# Designing a nanobody against a PC4 domain protein

The target is a transcriptional coactivator p15 (PC4) C-terminal domain-containing protein from Lacipirellulaceae, possibly just one domain of it.

Target sequence: MTNQTLTTNEPVARFKDGLVEIAIWQNDTENGRPFYSTSAIQRSYKDKSGDYQVTSSLSGTQLLQAARLYQQAYDTIRELEEADYQASKAEA

Starting nanobody, numbered sequentially: EVQLVESGGGVVQPGGSLRLSCVASRIIVDRRTMAWYRQTPGNQRDWLATILRSGRILYADSVKGRFTVSRDNAKNTVYLQMNSLRPEDTALYYCRDISYSYWGQGTLVTVSS

Here is the predicted structure of the unmutated complex.
Amino acid sequence: MTNQTLTTNEPVARFKDGLVEIAIWQNDTENGRPFYSTSAIQRSYKDKSGDYQVTSSLSGTQLLQAARLYQQAYDTIRELEEADYQASKAEA
Amino acid sequence: EVQLVESGGGVVQPGGSLRLSCVASRIIVDRRTMAWYRQTPGNQRDWLATILRSGRILYADSVKGRFTVSRDNAKNTVYLQMNSLRPEDTALYYCRDISYSYWGQGTLVTVSS
């Protein structure tokens, strides 16, 4: 990682549909303009020992849940980017 | 300097309610992306909720239905209404301006019988 991404790396949103989940992460840069990315889509499941685990393997309706979550993430990132742009104009 | 000041923390019994305030200076909270986090000792900060520029609010599953975010632009303040509090909600609570990563100092919430 460059110095541009060493400041704060915090999630700014999470979306869940059933056991399928995605998060939006903010990555700061030294020039002050953050950018956003998602975690991989993950699904929770219960292993043979009864403990919950995560996997990126999806089937059935989980595929549709993931597609919807990616759309929500995209829309949310666009809102975040617009807000960052407007904030930079107000600060200037 | 931009400052965010959280207040409203305290000690409550399980099932109780608190309203936290985040008062901003040198920025206008209207149409800013603002978020709430909490942290327990020895752990990373947990994201709780984000209020977007549009006013749309996103909540972590662990608090959805119990916590509500709002803002009062006249007072330049963002609120976190916490209901049905549980001992695991005990933490230092922070507000944040996402666009510039400005953070407050935190306000302590303790939920114990």

All structures and binding effects here are computed predictions, not measurements.

## Thr50→Tyr and Ile98→Asn

For the Thr50→Tyr, Ile98→Asn mutant, predicted affinity declines sharply from the baseline, our best design so far. The binder's Thr50 (CDR2) normally hydrogen-bonds to the backbone of target Val12, while Ile98 (CDR3) packs against that valine and makes a backbone hydrogen bond to target Gln26. No reliable pose emerges, perhaps because tyrosine is too bulky or asparagine too polar here.

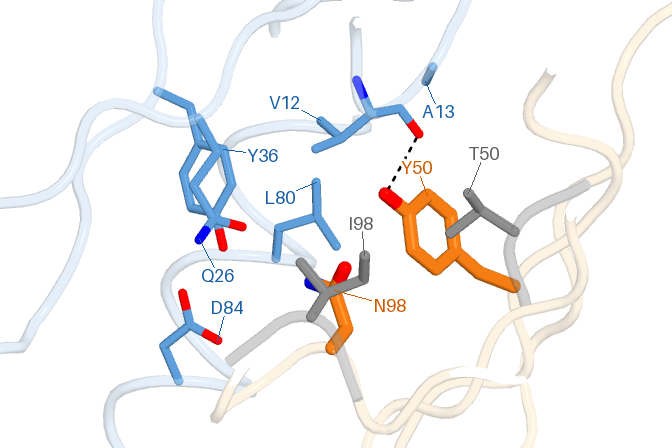
Thr50→Tyr and Ile98→Asn near target Val12 and Gln26, with old side chains gray, new ones orange and target residues blue. Only one of the repeated predictions is pictured each time, with dashes for its possible hydrogen bonds; only those that persist from model to model count as bonds in the text.

## Leu52→Gln and Ile98→Leu

Here Leu52→Gln and Ile98→Leu are examined, and modelled binding is greatly diminished. Leu52 in CDR2 rests against Thr76 and Leu80 on the target's helix. Glutamine adds polarity there, while leucine at 98 shifts the branching beside target Val12. Either could matter, but the mutant's placement is too uncertain to tell.

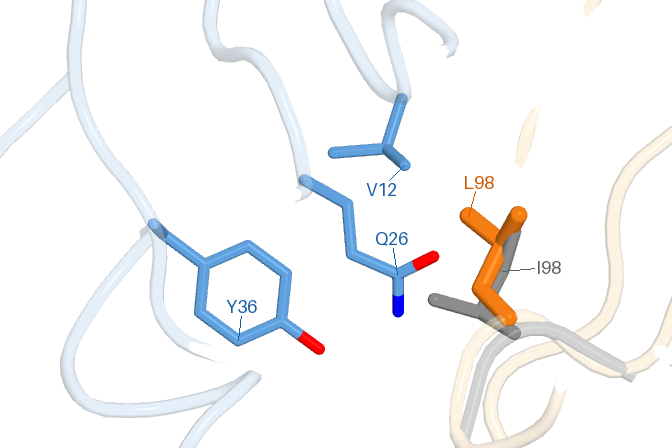
Ile98→Leu, overlaid on the baseline pose, with target Val12, Gln26 and Tyr36.

## Ser54→Thr and Ile98→Asp

Ser54→Thr with Ile98→Asp appears to compromise predicted binding. The nanobody docks differently: CDR2 position 54 gives up its hydrogen bond to target Glu79 and merely grazes Asp84, while position 98 leaves target Val12 and Gln26 to brush Thr8 and Asn9. A charged aspartate plausibly fits poorly against valine.

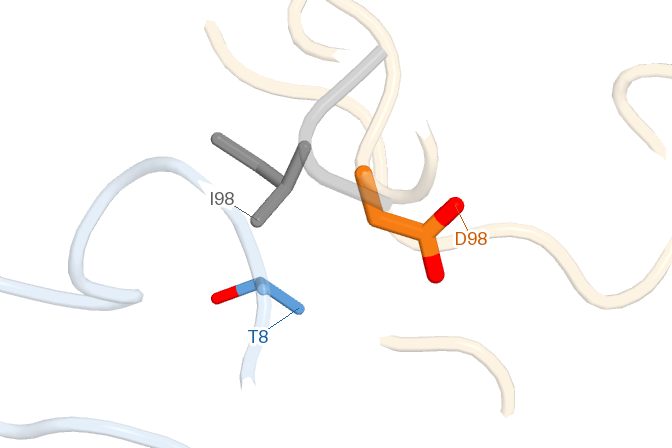
Ile98→Asp near target Thr8, with the baseline binder overlaid on the mutant's pose.

## Thr33→Leu and Ser54→Gly

With Thr33→Leu and Ser54→Gly, computed affinity falls steeply, and no convincing complex forms. Thr33 in CDR1 packs against target Leu80, where a larger side chain may lack room. Glycine, meanwhile, has no hydroxyl to offer target Glu79.

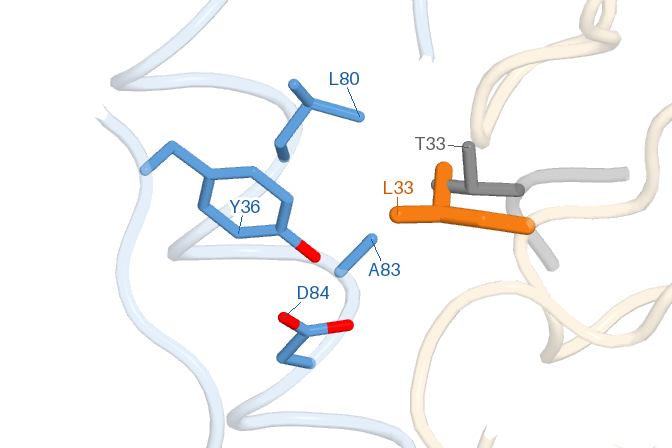
Thr33→Leu with target Tyr36, Leu80, Ala83 and Asp84.

## Arg56→Gly and Leu58→Tyr

Next come Arg56→Gly and Leu58→Tyr in CDR2, which greatly weaken predicted binding. In the baseline, Arg56 hydrogen-bonds to target Thr76 and forms a salt bridge with Glu79, and Leu58 lies against target Phe15. Glycine cannot make those side-chain bonds and tyrosine may crowd the phenylalanine, though the mutant gives no dependable pose to check.

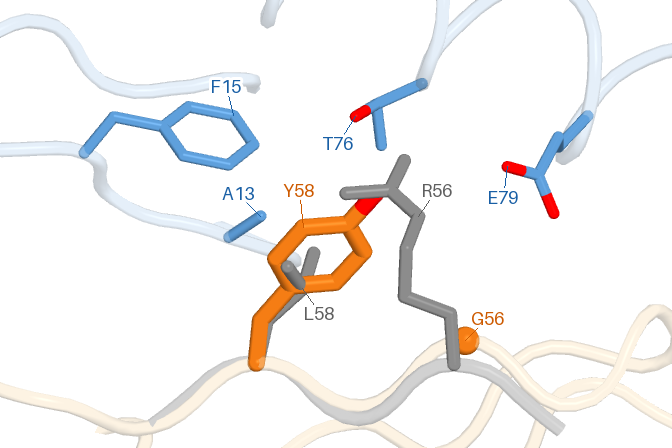
Arg56→Gly and Leu58→Tyr, overlaid on the baseline pose, with target Phe15, Thr76 and Glu79.

## Thr50→Met and Arg53→His

Thr50→Met with Arg53→His looks very damaging to modelled binding, leaving the docking unresolved. Methionine, like tyrosine earlier, replaces a compact residue beside the backbone of target Val12. Histidine may also lack the reach that lets Arg53 in CDR2 lie along target Ala83 and Gln86.

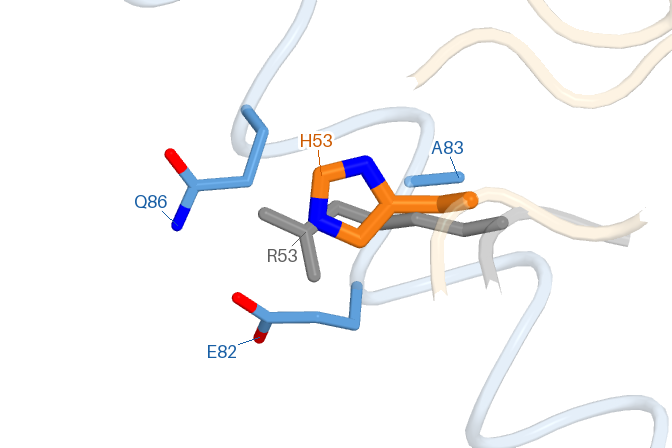
Arg53→His with target Glu82, Ala83 and Gln86.

## Thr33→Leu and Arg53→Leu

For the Thr33→Leu, Arg53→Leu mutant, predicted affinity drops heavily. Both original residues touch the target's helix, at Leu80 and at Ala83 and Gln86 respectively. With no trustworthy pose the cause is unclear, but extra hydrophobicity does not seem sufficient for this surface.

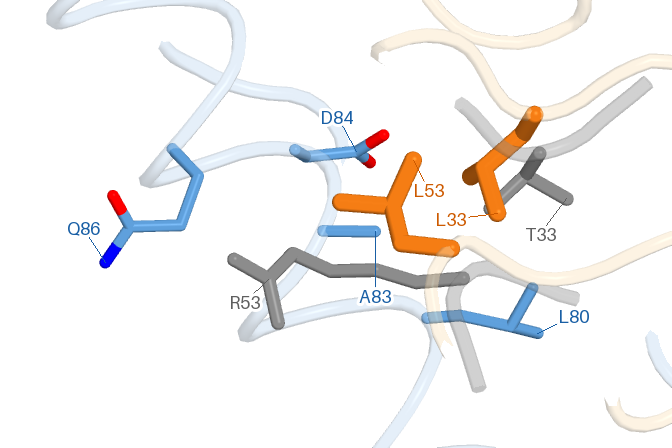
Thr33→Leu and Arg53→Leu with target Leu80, Ala83, Asp84 and Gln86.

## Leu52→Gln and Ser54→Asp

Here Leu52→Gln is paired with Ser54→Asp, and computed binding is much reduced, with no settled pose. Glutamine again replaces the nonpolar contact with target Thr76 and Leu80. Aspartate would put a negative charge where serine bonds to target Glu79, so repulsion may contribute.

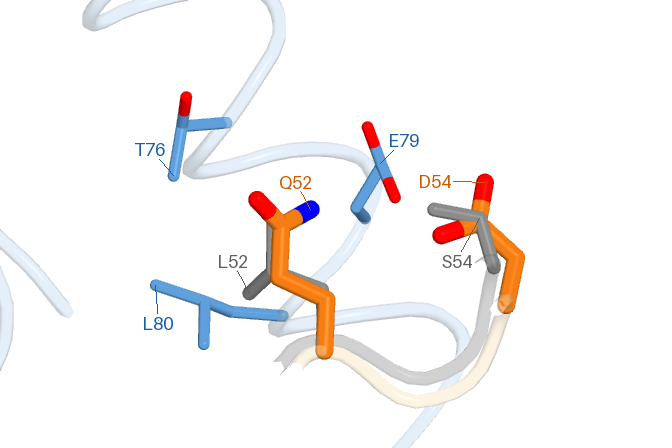
Leu52→Gln and Ser54→Asp, overlaid on the baseline pose, with target Thr76, Glu79 and Leu80.

## Ser54→Arg and Ile98→Met

Ser54→Arg with Ile98→Met appears to weaken predicted binding. Arg54 trades the hydrogen bond to target Glu79 for a salt bridge with Glu82. Met98 keeps both the packing against target Val12 and the backbone bond to Gln26, so the contacts offer no clear explanation.

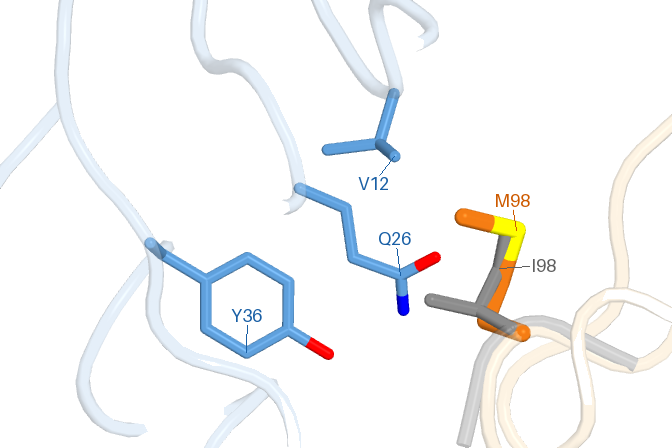
Ile98→Met with target Val12, Gln26 and Tyr36.

## Ser54→His and Leu58→Trp

With Ser54→His and Leu58→Trp, expected affinity declines sharply, and the nanobody cannot be placed reliably. Rings replace the small serine at target Glu79 and the leucine at target Phe15. As with Tyr58, the tryptophan may be too large for its spot.

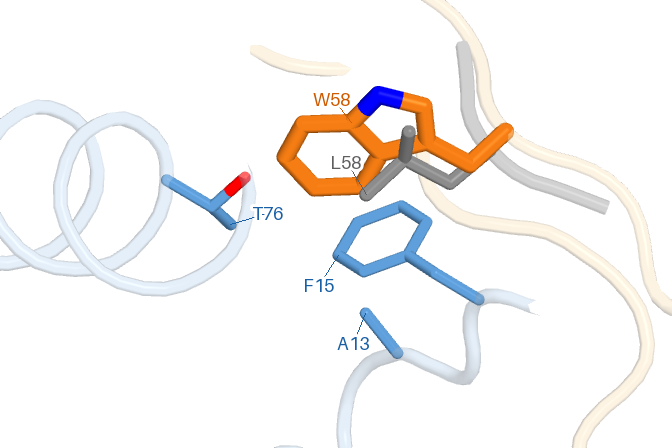
Leu58→Trp with target Ala13, Phe15 and Thr76.

## Arg53→Asn and Ser99→Ala

Arg53→Asn and Ser99→Ala are tried together, and modelled binding is severely diminished. Ser99 in CDR3 packs against target Asp84 and hydrogen-bonds to it, a bond alanine's side chain cannot make. Asparagine shortens the residue facing target Ala83 and Gln86. Both may loosen the hold on the helix, though no credible pose confirms it.

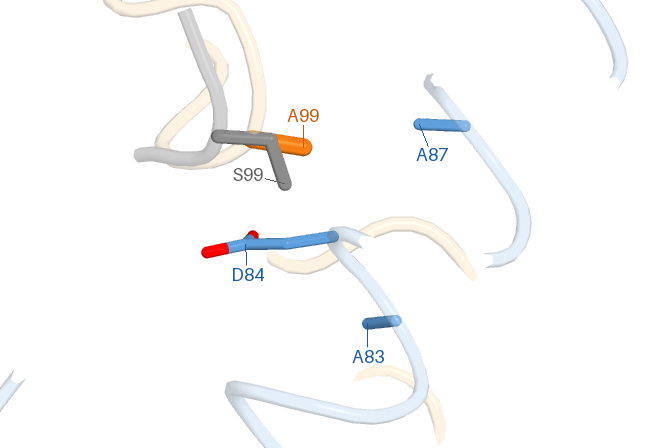
Ser99→Ala with target Ala83, Asp84 and Ala87.

## Tyr59→Gln and Ile98→His

Tyr59→Gln with Ile98→His appears to compromise predicted binding badly, and the pose becomes uncertain. Tyr59 in CDR2 has no consistent target contact, so suspicion falls on the polar ring introduced beside target Val12. Still, losing the tyrosine could disturb the nanobody itself.

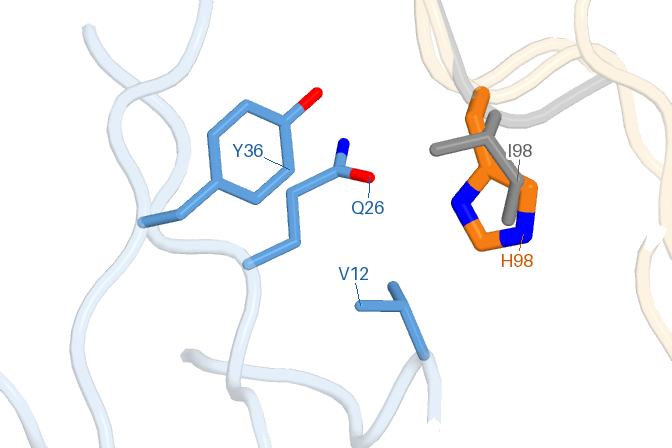
Ile98→His with target Val12, Gln26 and Tyr36.

## Ser54→Arg and Ser99→Arg

For the Ser54→Arg, Ser99→Arg mutant, predicted affinity holds about steady, and the baseline stays. Arg54 again pairs with target Glu82. Arg99 loses the hydrogen bond to target Asp84 but still packs there, and reaches a target loop to touch Pro34 and bond to the Gly32 backbone.

Elsewhere, binder Tyr100 gains a hydrogen bond to target Glu91 but loses its packing on Ala87 and its bond to the Ser88 backbone. Binder Asp61 loses its salt bridge with target Lys16. Gains and losses may simply cancel.

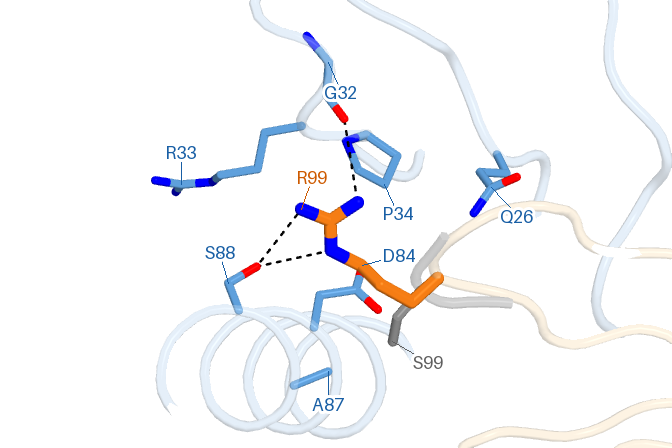
Ser99→Arg with target Gly32, Pro34 and Asp84.

## Leu52→Phe and Arg53→Ser

Here the substitutions are Leu52→Phe and Arg53→Ser, and computed binding is diminished. Phe52 adds target Glu79 to its contacts with Thr76 and Leu80, and binder Trp47 picks up target Pro11. However, Ser53 loses target Gln86 and only skims Ala83, while binder Thr33 comes off target Leu80. The lost helix packing seems to outweigh the additions.

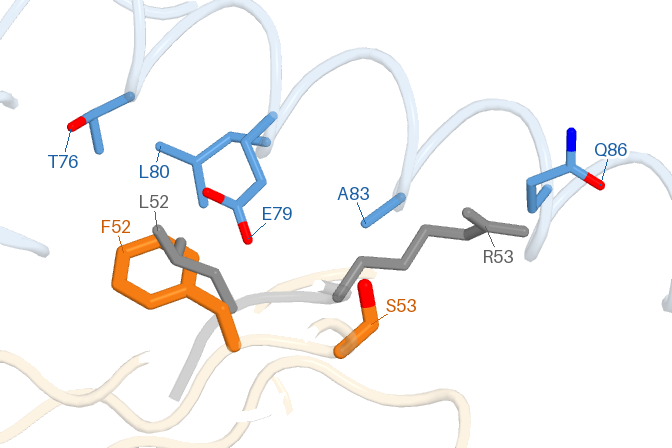
Leu52→Phe and Arg53→Ser with target Thr76, Glu79, Leu80, Ala83 and Gln86.

## Arg53→Leu and Ser101→Tyr

Arg53→Leu with Ser101→Tyr appears to cut predicted binding drastically. Leu53 retains target Ala83 but loses Gln86. In CDR3, Ser101's hydrogen bonds to target Gln26 and Asp28 give way to packing alone, and binder Ser99 stops packing against target Asp84. Covering polar groups without bonding to them may be costly.

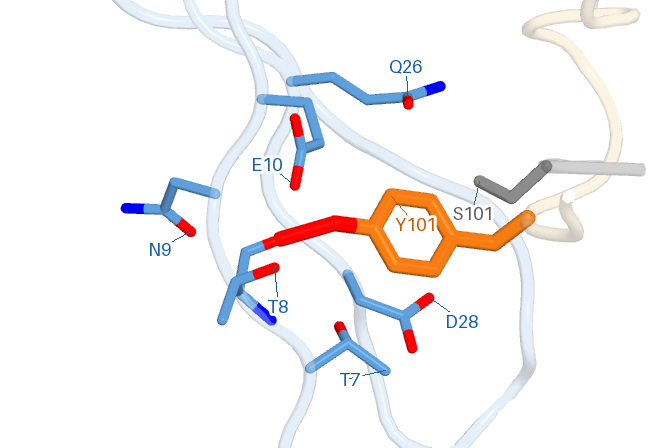
Ser101→Tyr with target Gln26, Asp28 and the stretch from Thr7 to Glu10.

## Arg56→Lys and Tyr100→Arg

For the Arg56→Lys, Tyr100→Arg mutant, predicted affinity improves, making it the new baseline. Tyr100 in CDR3 packed against target Ala87 and Glu91 and bonded to the backbone of Ala87 and Ser88. Arg100 instead lies against Glu91 and forms a salt bridge with it.

Lys56 makes no lasting contact, so Arg56's bonds to target Thr76 and Glu79 appear dispensable here. The new charge pair is a plausible source of the gain, although neither substitution is tested alone.

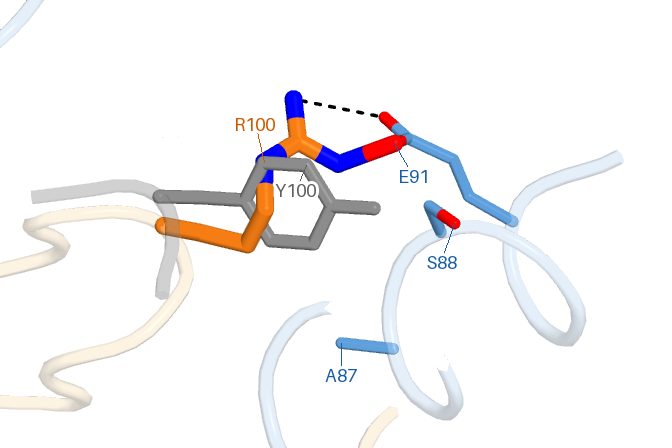
Tyr100→Arg with target Ala87, Ser88 and Glu91.

## Arg31→Ile and Ser99→His

Arg31→Ile and Ser99→His are added to that baseline. Modelled binding is enhanced, and both are kept. In CDR1, Arg31 had no stable contact, whereas Ile31 lightly brushes target Ala83, Gln86, Ala87 and Ala90, a fairly nonpolar patch.

His99 preserves serine's hydrogen bond and packing with target Asp84, adding a bond to Ser88 and packing against Ala87. Binder Arg100 also gains a bond to the backbone of target Gly32. Histidine's polar ring seems well suited to this spot, but the credit cannot be separated from Ile31's.

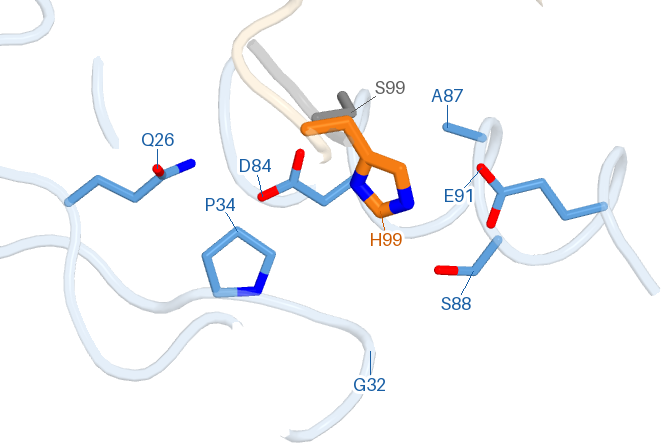
Ser99→His with target Gly32, Asp84, Ala87, Ser88 and Glu91.

## The resulting design

The best design carries Arg31→Ile, Arg56→Lys, Ser99→His and Tyr100→Arg. It is predicted to bind far better than the starting nanobody, with a confidently modelled interface.

Final sequence: EVQLVESGGGVVQPGGSLRLSCVASRIIVDIRTMAWYRQTPGNQRDWLATILRSGKILYADSVKGRFTVSRDNAKNTVYLQMNSLRPEDTALYYCRDIHRSYWGQGTLVTVSS

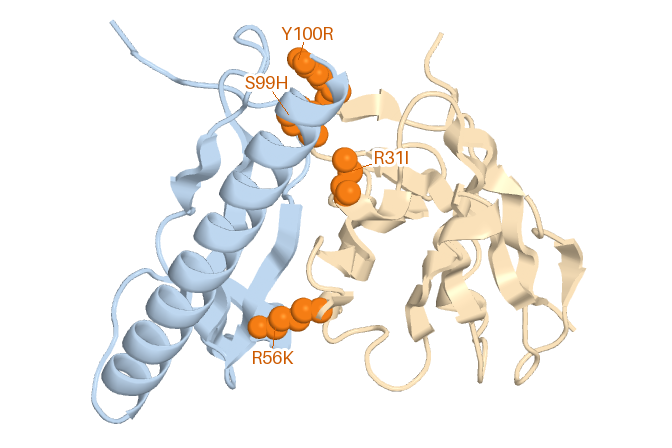
The whole final complex, with the target pale blue, the binder pale orange and side chains that differ from the start as orange spheres.

## What this target wants from a binder

The predictions favor a binder that holds both the target's strands and its helix. Because the substitutions come in pairs, preferences at single positions remain inferences.

On the strand side, they favor compact Thr50 at the backbone of target Val12, nonpolar Ile98 against target Val12 and Tyr36, and Leu58 against target Phe15. Binder Arg96, Ser101 and the Ile98 backbone supply hydrogen bonds to target Gln26. The framework contributes too: Trp47 covers target Val12 to Arg14, while Tyr37, Arg45 and Trp103 meet target Glu10.

Along the helix, they favor modestly sized Thr33 and Leu52 at target Leu80, long Arg53 across target Ala83 and Gln86, and Ser54 bonding to target Glu79. The predicted gains come with a hydrogen-bonding histidine at 99 for target Asp84 and Ser88, and an arginine at 100 joining binder Arg32 at target Glu91. Their accompanying substitutions, Ile31 and Lys56, make little or no contact.

The predictions argue against extra bulk at binder positions 33, 50, 58 and 101, glutamine at 52, a shorter side chain at 53, and glycine, histidine or a negative charge at 54. Ile98 looks safest left alone, since every mutant that replaces it, even with leucine or methionine, is predicted to bind less well.